Client: What is the target, and where does the binder sit?

Consultant: It is a flagellar associated protein from Scenedesmaceae, possibly just one domain. The binder, a nanobody, covers a largely nonpolar helical surface and neighboring strands. All structures and binding changes here come from a model assessing predicted interfaces, not from measurement.

Client: Here are the sequences, numbered sequentially rather than by an antibody scheme.

Target: MSCSPNKADKDPQLEESDFDRETARLTVRMLTARAAGVVLQNVAQVDDFKAAWLQEHFKQNPPIEGNDFLTNLLEANPVYATDPYTGAAYHINPAAIASAVLVTREALAAKLSKSITPNVQGANISIMRSHLERHTYVSGSNDYVKPSFRQYRNRRQPQQERLTQ

Starting nanobody: QVQLQESGGGLVQAGGSLRLSCAASGTISGVINDGWYRQAPGKQREWVAGIDLGGSAEYADFVKGRFTISRDNAKNTVFLQMNSLKPEDTAVYYCNREIFTPEEYLNPWGKGTQVTVSS

In silico complex, binder last:
């Protein structure tokens, strides 16, 4: 009977836990923002007044704040308002809206969990294929033909990736 | 398609009571809010009471202490118990439901039930 210790003094579970915790936090914030956008879009197709209220509330309490946004929304007071043009009475319950965001972000999380690995793998393959196709060297009597901008390929206006968020 | 059907309206003397029911078709899944509204002749529709997903109820000031909203999730039915009725409560009462799924928001209305309170 023998033991084969793999690690001396480091607790890799602690370091991975810190990374995983931060990654989960960022993911939840992103999913919350996306879910709030879906809620706003769906409401806007049906109820312009509620959509306007939601849009203004989101400006003051950005959904990218994640769980803090939802906690604040659950604590917000109900809104009783009259549409000044139609005179219709409206009751807006922030807790119901928070419930909609919660349900929606859970659905988005499940969708992301299913798709994230194959999408990343596919993107990696696509990036590497494009790189290899653009960087071809031709061997000859001079041993090396330096790729040039004019010789490599006809330049087209590529879709630019934004460096800012 | 979600349909709402009110019942339980009628003629009642001041001080009396009525219980309105709102039967909903379809699944209760995705429901985030149920409410009662009313519209008197020549007036705008106004909110009366609401009940959210968690069962928390809210009331307009003019009905507090007299009306009680409740929901039976198993029967997919929302109730409005109206006590101590006044002639000012005379109106058509509508139920309204908010349904949210990741794909859509639905806000159906019932056809309404008449409540008439005589002095």
């Amino acid at each position: 009977m023998s033991c084969s210790p793999n690690k001396a003094d480091k607790d890799p579970q602690l370091e991975e836990s810190d990374f995983d915790r931060e990654t989960a936090r960022l993911t939840v914030r992103m999913l919350t923002a996306r879910a709030a956008g879906v809620v706003l879009q769906n409401v806007a197709q049906v109820d312009d007044f509620k959509a306007a209220w939601l849009q203004e509330h989101f400006k003051q309490n950005p959904p990218i704040e994640g769980n803090d946004f939802l906690t604040n929304l659950l604590e917000a007071n109900p809104v009783y308002a009259t549409d000044p043009y139609t005179g219709a009475a409206y009751h807006i319950n922030p807790a119901a809206i928070a419930s909609a965001v919660l349900v929606t972000r859970e659905a988005l999380a499940a969708k992301l969990s299913k798709s994230i690995t194959p999408n990343v793998q596919g993107a990696n393959i696509s990036i590497m294929r494009s790189h290899l196709e653009r960087h071809t060297y031709v061997s000859g009597s001079n041993d090396y033909v330096k790729p040039s901008f004019r010789q490599y390929r006809n330049r087209r206006q590529p879709q630019q990736e934004r460096l800012t968020q | 398609q979600v349909q709402l059907q009110e019942s339980g309206g009628g003629l009642v003397q001041a001080g009396g009571s009525l219980r309105l029911s709102c039967a909903a078709s379809g699944t209760i899944s995705g429901v985030i809010n149920d409410g009662w509204y009313r519209q008197a002749p020549g007036k705008q529709r106004e909110w009366v009471a609401g009940i959210d997903l968690g069962g928390s109820a809210e009331y307009a000031d003019f009905v507090k202490g007299r009306f009680t909203i409740s929901r039976d999730n198993a029967k997919n039915t929302v109730f409005l118990q109206m006590n101590s009725l006044k002639p000012e409560d005379t109106a058509v009462y509508y139920c309204n439901r908010e349904i949210f799924t990741p794909e859509e928001y639905l806000n159906p209305w019932g056809k309404g039930t008449q409540v008439t309170v005589s002095s």

In the first step, what happens with F to Y at position 100, P to I at 102 and Y to W at 105?

Consultant: Predicted affinity decreases. In the starting binder, these CDR3 residues cover the helices: F100 lies against target V39, N42 and A100, P102 against T104 and A107, and Y105 against N42, V43 and V46, with a hydrogen bond to K50. The variant has no reliable pose, so crowding by larger side chains is only a guess.

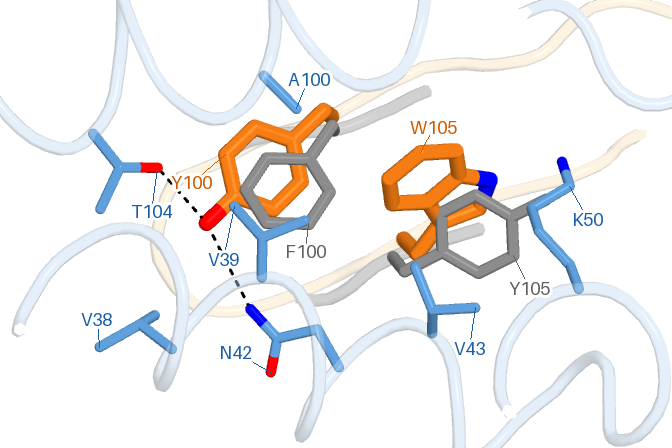
F to Y at 100 and Y to W at 105 near target V39, V43 and K50, with old side chains gray, new ones orange and target residues blue. In every panel, a dashed line is a polar contact in that particular model; the text goes by what most predictions agree on, which may be fewer bonds.

Client: What about F to L at 100 with Y to M at 105?

Consultant: This is expected to be a much weaker binder, with no dependable placement. Both replacements are hydrophobic, but may lack the broad ring faces that covered target V39 and V43.

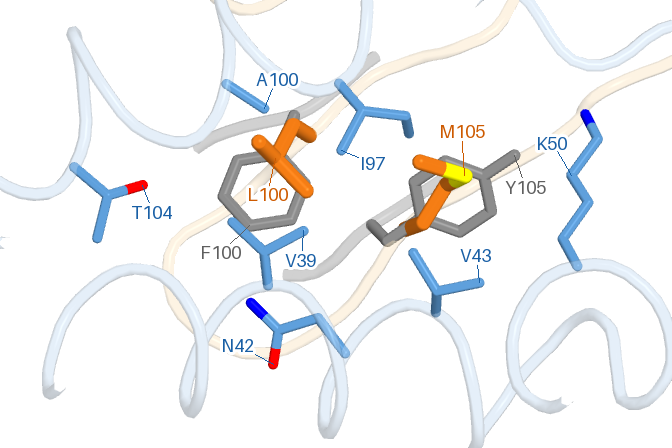
F to L at 100 and Y to M at 105, overlaid on the earlier pose near target V39 and V43.

Client: And E to Q at 58 with Y to I at 105?

Consultant: The calculation strongly disfavors them. E58 in CDR2 hydrogen-bonds to target H91. Glutamine could too, though without the charge, whereas isoleucine cannot hydrogen-bond to K50 through its side chain. The new contacts are uncertain.

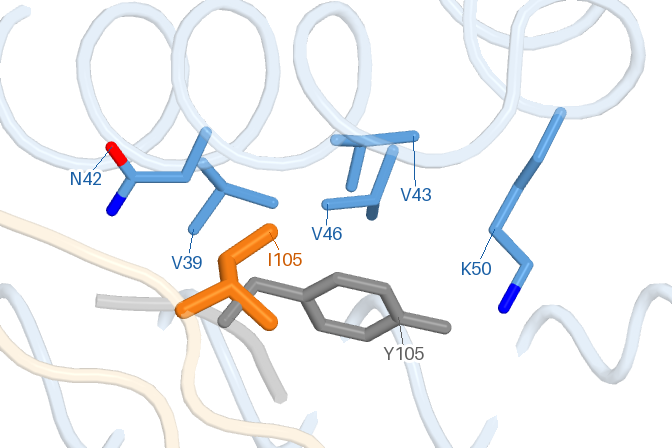
Y to I at 105 beside target V43, V46 and K50.

Client: Suppose we take D to E at 52 and N to Y at 107?

Consultant: The predicted effect is strongly negative. Binder D52 only skims target N93 and A95, and binder N107 skims V46, D47 and K50. Such light contacts don't explain the result, and no credible pose emerges.

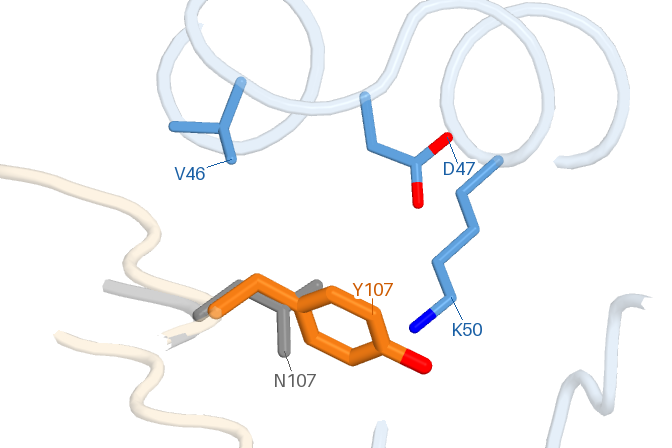
N to Y at 107, overlaid on the earlier pose near target V46, D47 and K50.

Client: How do E to I at 103 and Y to F at 105 fare?

Consultant: They are expected to hurt badly. Binder E103 just grazes target N42, and phenylalanine keeps the ring while dropping the hydroxyl that met K50. With two changes and no settled pose, neither takes the blame alone.

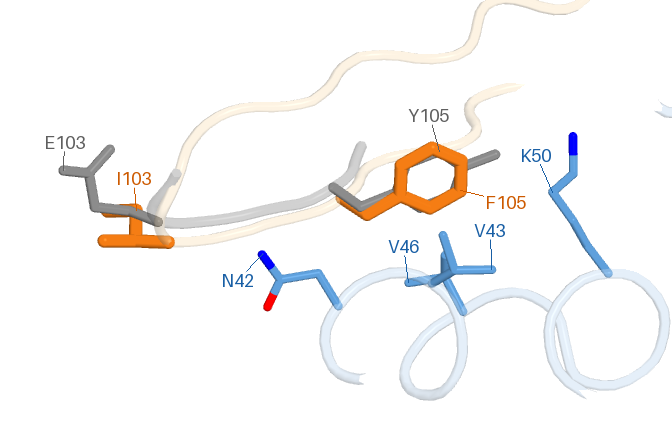
E to I at 103 and Y to F at 105 near target N42 and K50.

Client: What of I to V at 32, E to I at 103 and Y to D at 105?

Consultant: Predicted affinity decreases sharply. Valine shortens a CDR1 side chain resting on target A96. Aspartate might complement K50, but probably suits the valines at 43 and 46 poorly. The pose is unresolved.

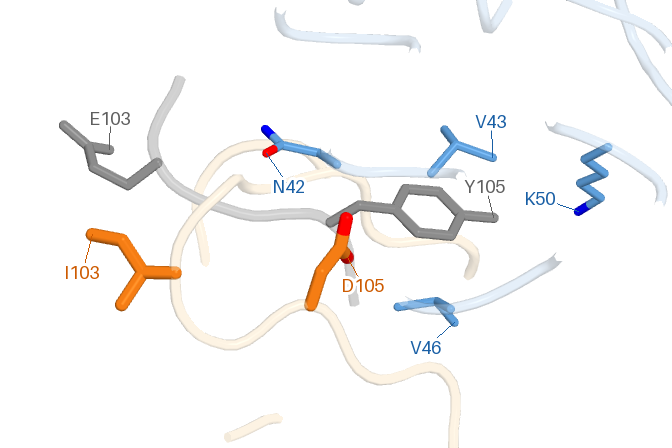
E to I at 103 and Y to D at 105, overlaid on the earlier pose near target N42 and V46.

Client: And P to G at 102 with Y to F at 105?

Consultant: The pair is heavily disfavored by the calculation, which cannot place it reliably. Besides the missing hydroxyl, glycine removes the ring lying against target T104 and A107 and may loosen CDR3.

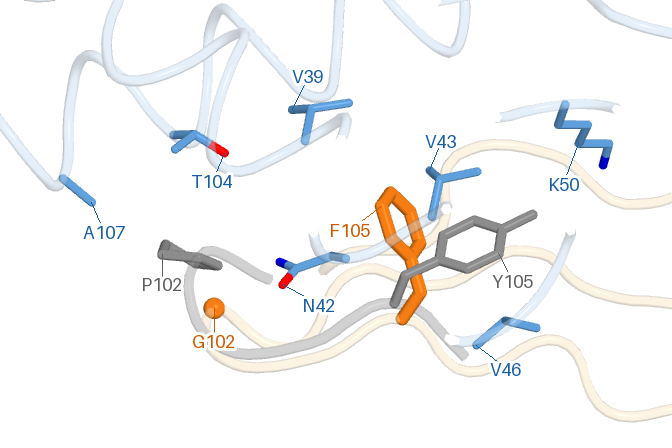
P to G at 102 and Y to F at 105, overlaid on the earlier pose near target K50, T104 and A107.

Client: What does E to D at 58 do with P to A at 102?

Consultant: A weaker binder is expected. Aspartate may fall short of target H91, and alanine lacks proline's backbone constraint, as do isoleucine and glycine. Both ideas are inferences, since the pose is uncertain.

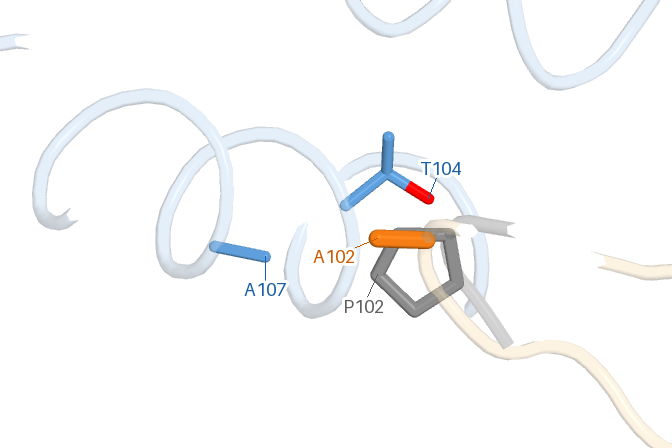
P to A at 102 beside target T104 and A107.

Client: How about E to Y at 98 and F to M at 100?

Consultant: The predicted effect is negative, and large. Tyrosine cannot reproduce binder E98's salt bridge with target K50, and methionine gives up the ring against V39 and A100. No trustworthy pose shows which matters more.

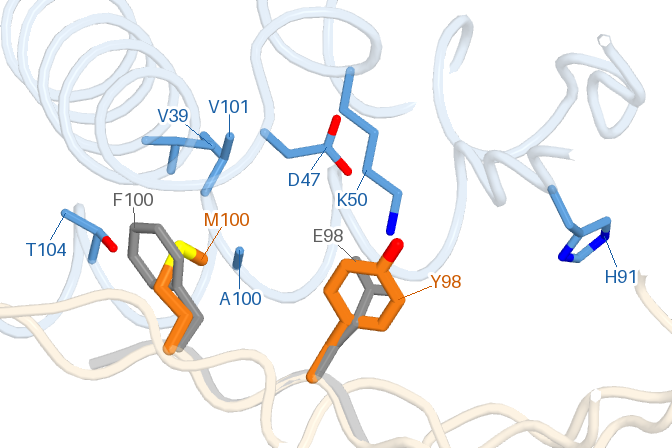
E to Y at 98 and F to M at 100, overlaid on the earlier pose near target V39, K50 and A100.

Client: And I to W at 32, E to L at 103 and Y to T at 105?

Consultant: These are expected to hurt considerably. Tryptophan adds bulk where isoleucine met target A96, and threonine is probably too short to span V43 to K50. Their contacts cannot be assigned.

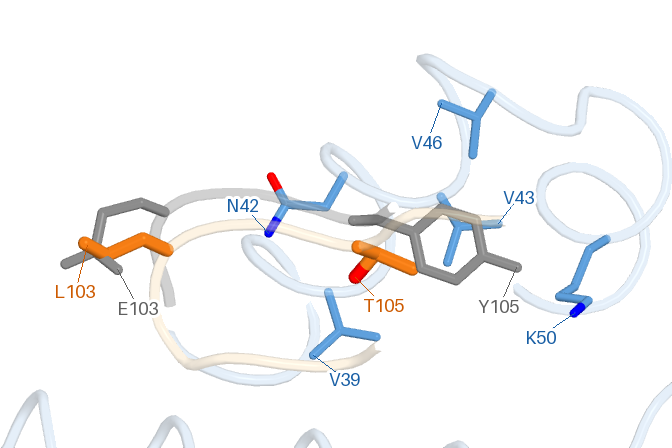
E to L at 103 and Y to T at 105 near target N42, V43 and K50.

Client: What follows from Y to F at 59 with Y to E at 105?

Consultant: Predicted affinity decreases steeply, and the placement is unreliable. Binder Y59 has no lasting target contact, so suspicion falls on position 105, where a charge replaces a ring beside the target's valines.

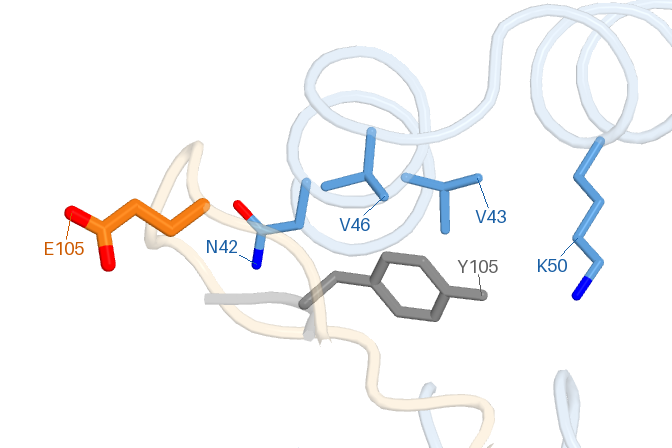
Y to E at 105, overlaid on the earlier pose near target V43, V46 and K50.

Client: What about V to I at 31, D to L at 52 and E to Y at 104?

Consultant: The calculation favors them, making this the best design so far. Binder L52 settles against target A95 and A96, where aspartate made little contact. A nonpolar side chain plausibly suits those alanines, though its share isn't isolated. Binder I31 makes no steady contact, and Y104 grazes target N42 as glutamate did.

Elsewhere, binder I32 gains target A100, E58 hydrogen-bonds to N93, and F100 trades N42 for V43. Binder P102 loses A107, and Y105 loses its hydrogen bond to K50.

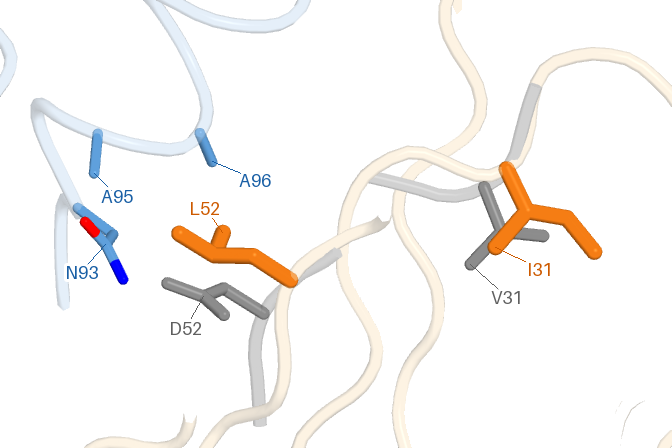
V to I at 31 and D to L at 52, with target N93, A95 and A96.

Client: From there, what do T to L at 101 and E to T at 103 do?

Consultant: They are expected to help, and both carry forward. Locally little differs: binder 101 keeps its backbone hydrogen bond to target N42, which 103 still brushes. Farther off, binder I31 meets target S99 and V103, while I32 leaves A96, S99 and A100. Framework Y37 gains a hydrogen bond to target H91's backbone. The benefit may therefore be indirect.

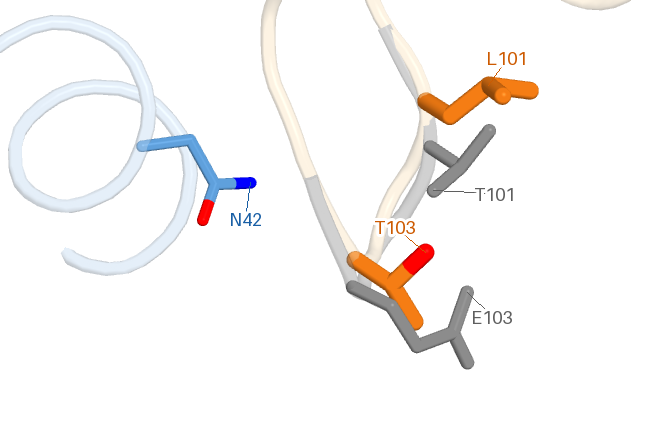
T to L at 101 and E to T at 103 beside target N42.

Client: And N to E at 33 with Y to K at 105?

Consultant: A far weaker binder is expected, with no convincing pose. Glutamate brings charge to where binder N33 rests on target A96, and lysine may be repelled by target K50.

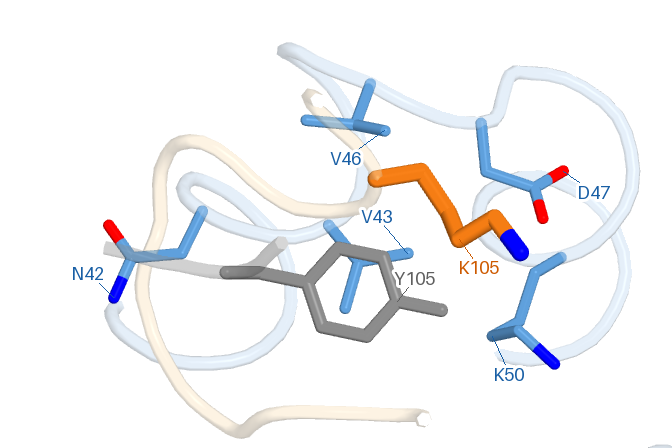
Y to K at 105, overlaid on the earlier pose near target V46, D47 and K50.

Client: How do T to R at 103 and Y to M at 104 turn out?

Consultant: The predicted effect is strongly negative. Both positions still only brush target N42, which explains little. However, binder I31 loses target S99 and V103, Y37 loses its bond to H91, and I32 returns to A96, S99 and A100. That reversal suggests the I31 and Y37 arrangement is preferable.

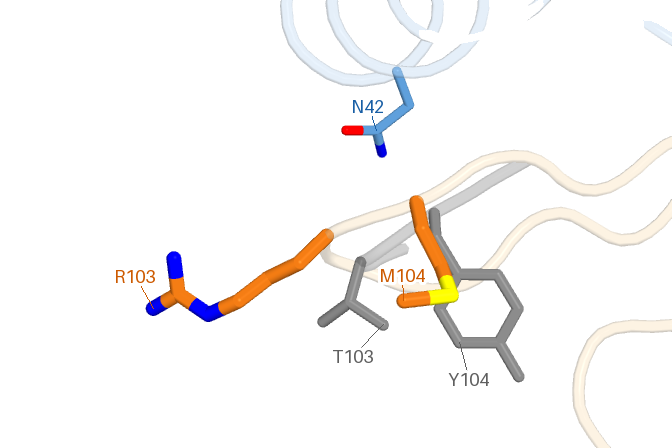
T to R at 103 and Y to M at 104 beside target N42.

Client: What of N to D at 33, L to N at 52 and Y to F at 105?

Consultant: Predicted affinity decreases greatly, leaving the pose in doubt. The first two changes put more polar groups by target A95 and A96. Binder Y105 already lacks its K50 hydrogen bond, so losing that bond cannot be the explanation here.

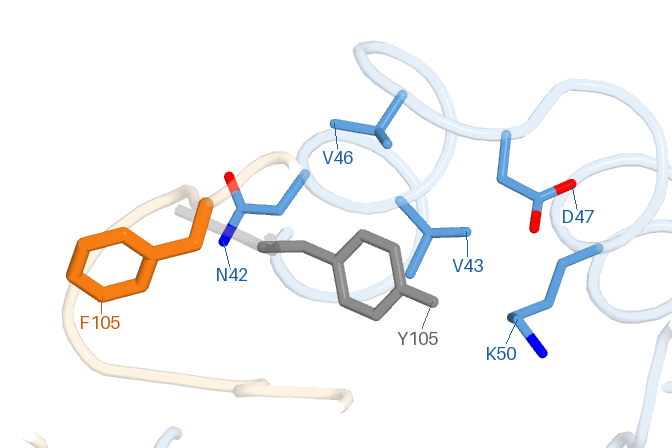
Y to F at 105, overlaid on the earlier pose near target V43, V46 and K50.

Client: And L to T at 101 with T to S at 103?

Consultant: This is expected to be a stronger binder, and becomes the best design so far. Restored T101 keeps the backbone hydrogen bond to target N42, and S103 touches N42 as lightly as threonine did. These contacts don't explain the gain.

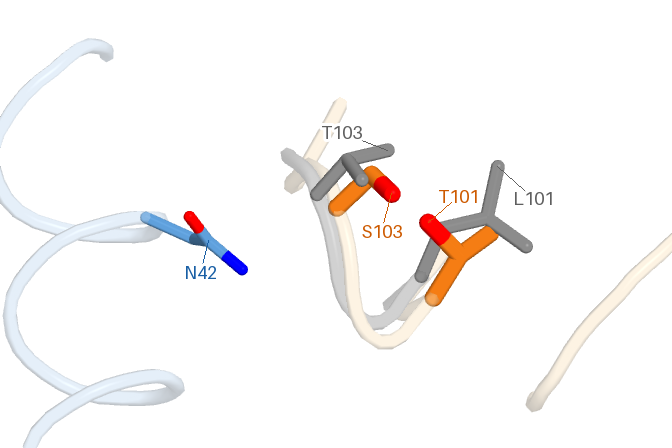
L to T at 101 and T to S at 103 beside target N42.

Client: What about T to L at 101 with Y to M at 105?

Consultant: The calculation strongly disfavors them and finds no reliable pose. Leucine was tolerated at 101 earlier, so the likelier cause is losing the tyrosine, which now lies along target N42, V43, V46 and K50.

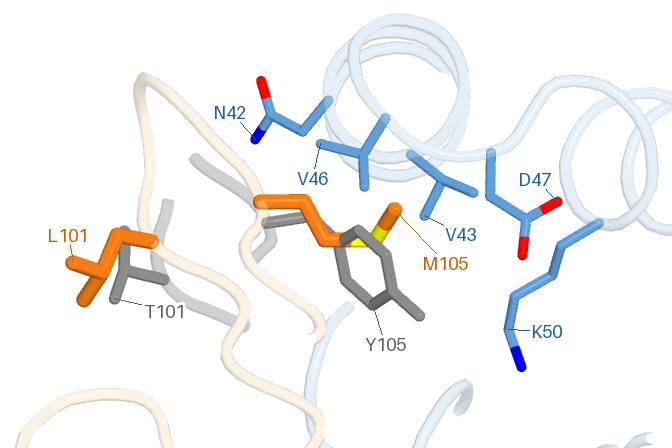
T to L at 101 and Y to M at 105, overlaid on the earlier pose near target N42, V46 and K50.

Client: Which design is best overall?

Consultant: The one carrying V to I at 31, D to L at 52, E to S at 103 and E to Y at 104. It is predicted to bind far more strongly than the start, with a confidently modelled interface.

Final nanobody: QVQLQESGGGLVQAGGSLRLSCAASGTISGIINDGWYRQAPGKQREWVAGILLGGSAEYADFVKGRFTISRDNAKNTVFLQMNSLKPEDTAVYYCNREIFTPSYYLNPWGKGTQVTVSS

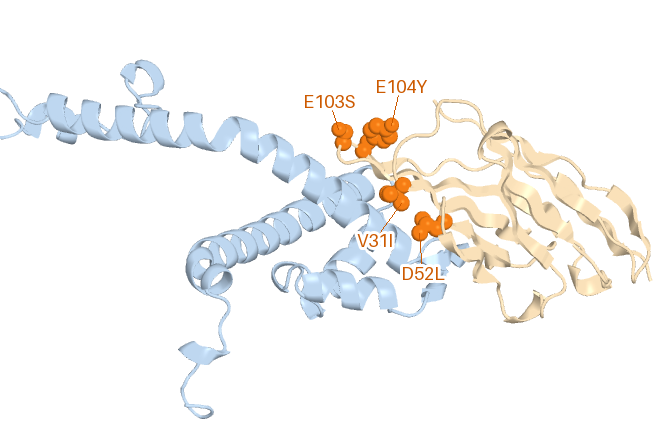
The final complex, with the target pale blue, the binder pale orange and side chains differing from the start as orange spheres.

Client: So what does this target want?

Consultant: The predictions favor nonpolar coverage of its helices: binder F100 against target V39, I97 and A100, rigid P102 against V103, T104 and A107, L52 against A95 and A96, and I31 against S99 and V103. They favor tyrosine at 105, along target N42, V43, V46 and K50.

Polar partners complete the favored interface. Binder E98 pairs with target K50, E58 and Y37 hydrogen-bond to H91, and the backbone at 101 and 102 bonds to N42. Framework W47 covers target Y80 and H91, and a small polar residue suits binder 103.

The predictions argue against replacing binder Y105, F100 or P102, shortening or neutralizing E58, removing E98's charge, or putting an acid at 33. Every step combines changes, so these single-position preferences remain inferences.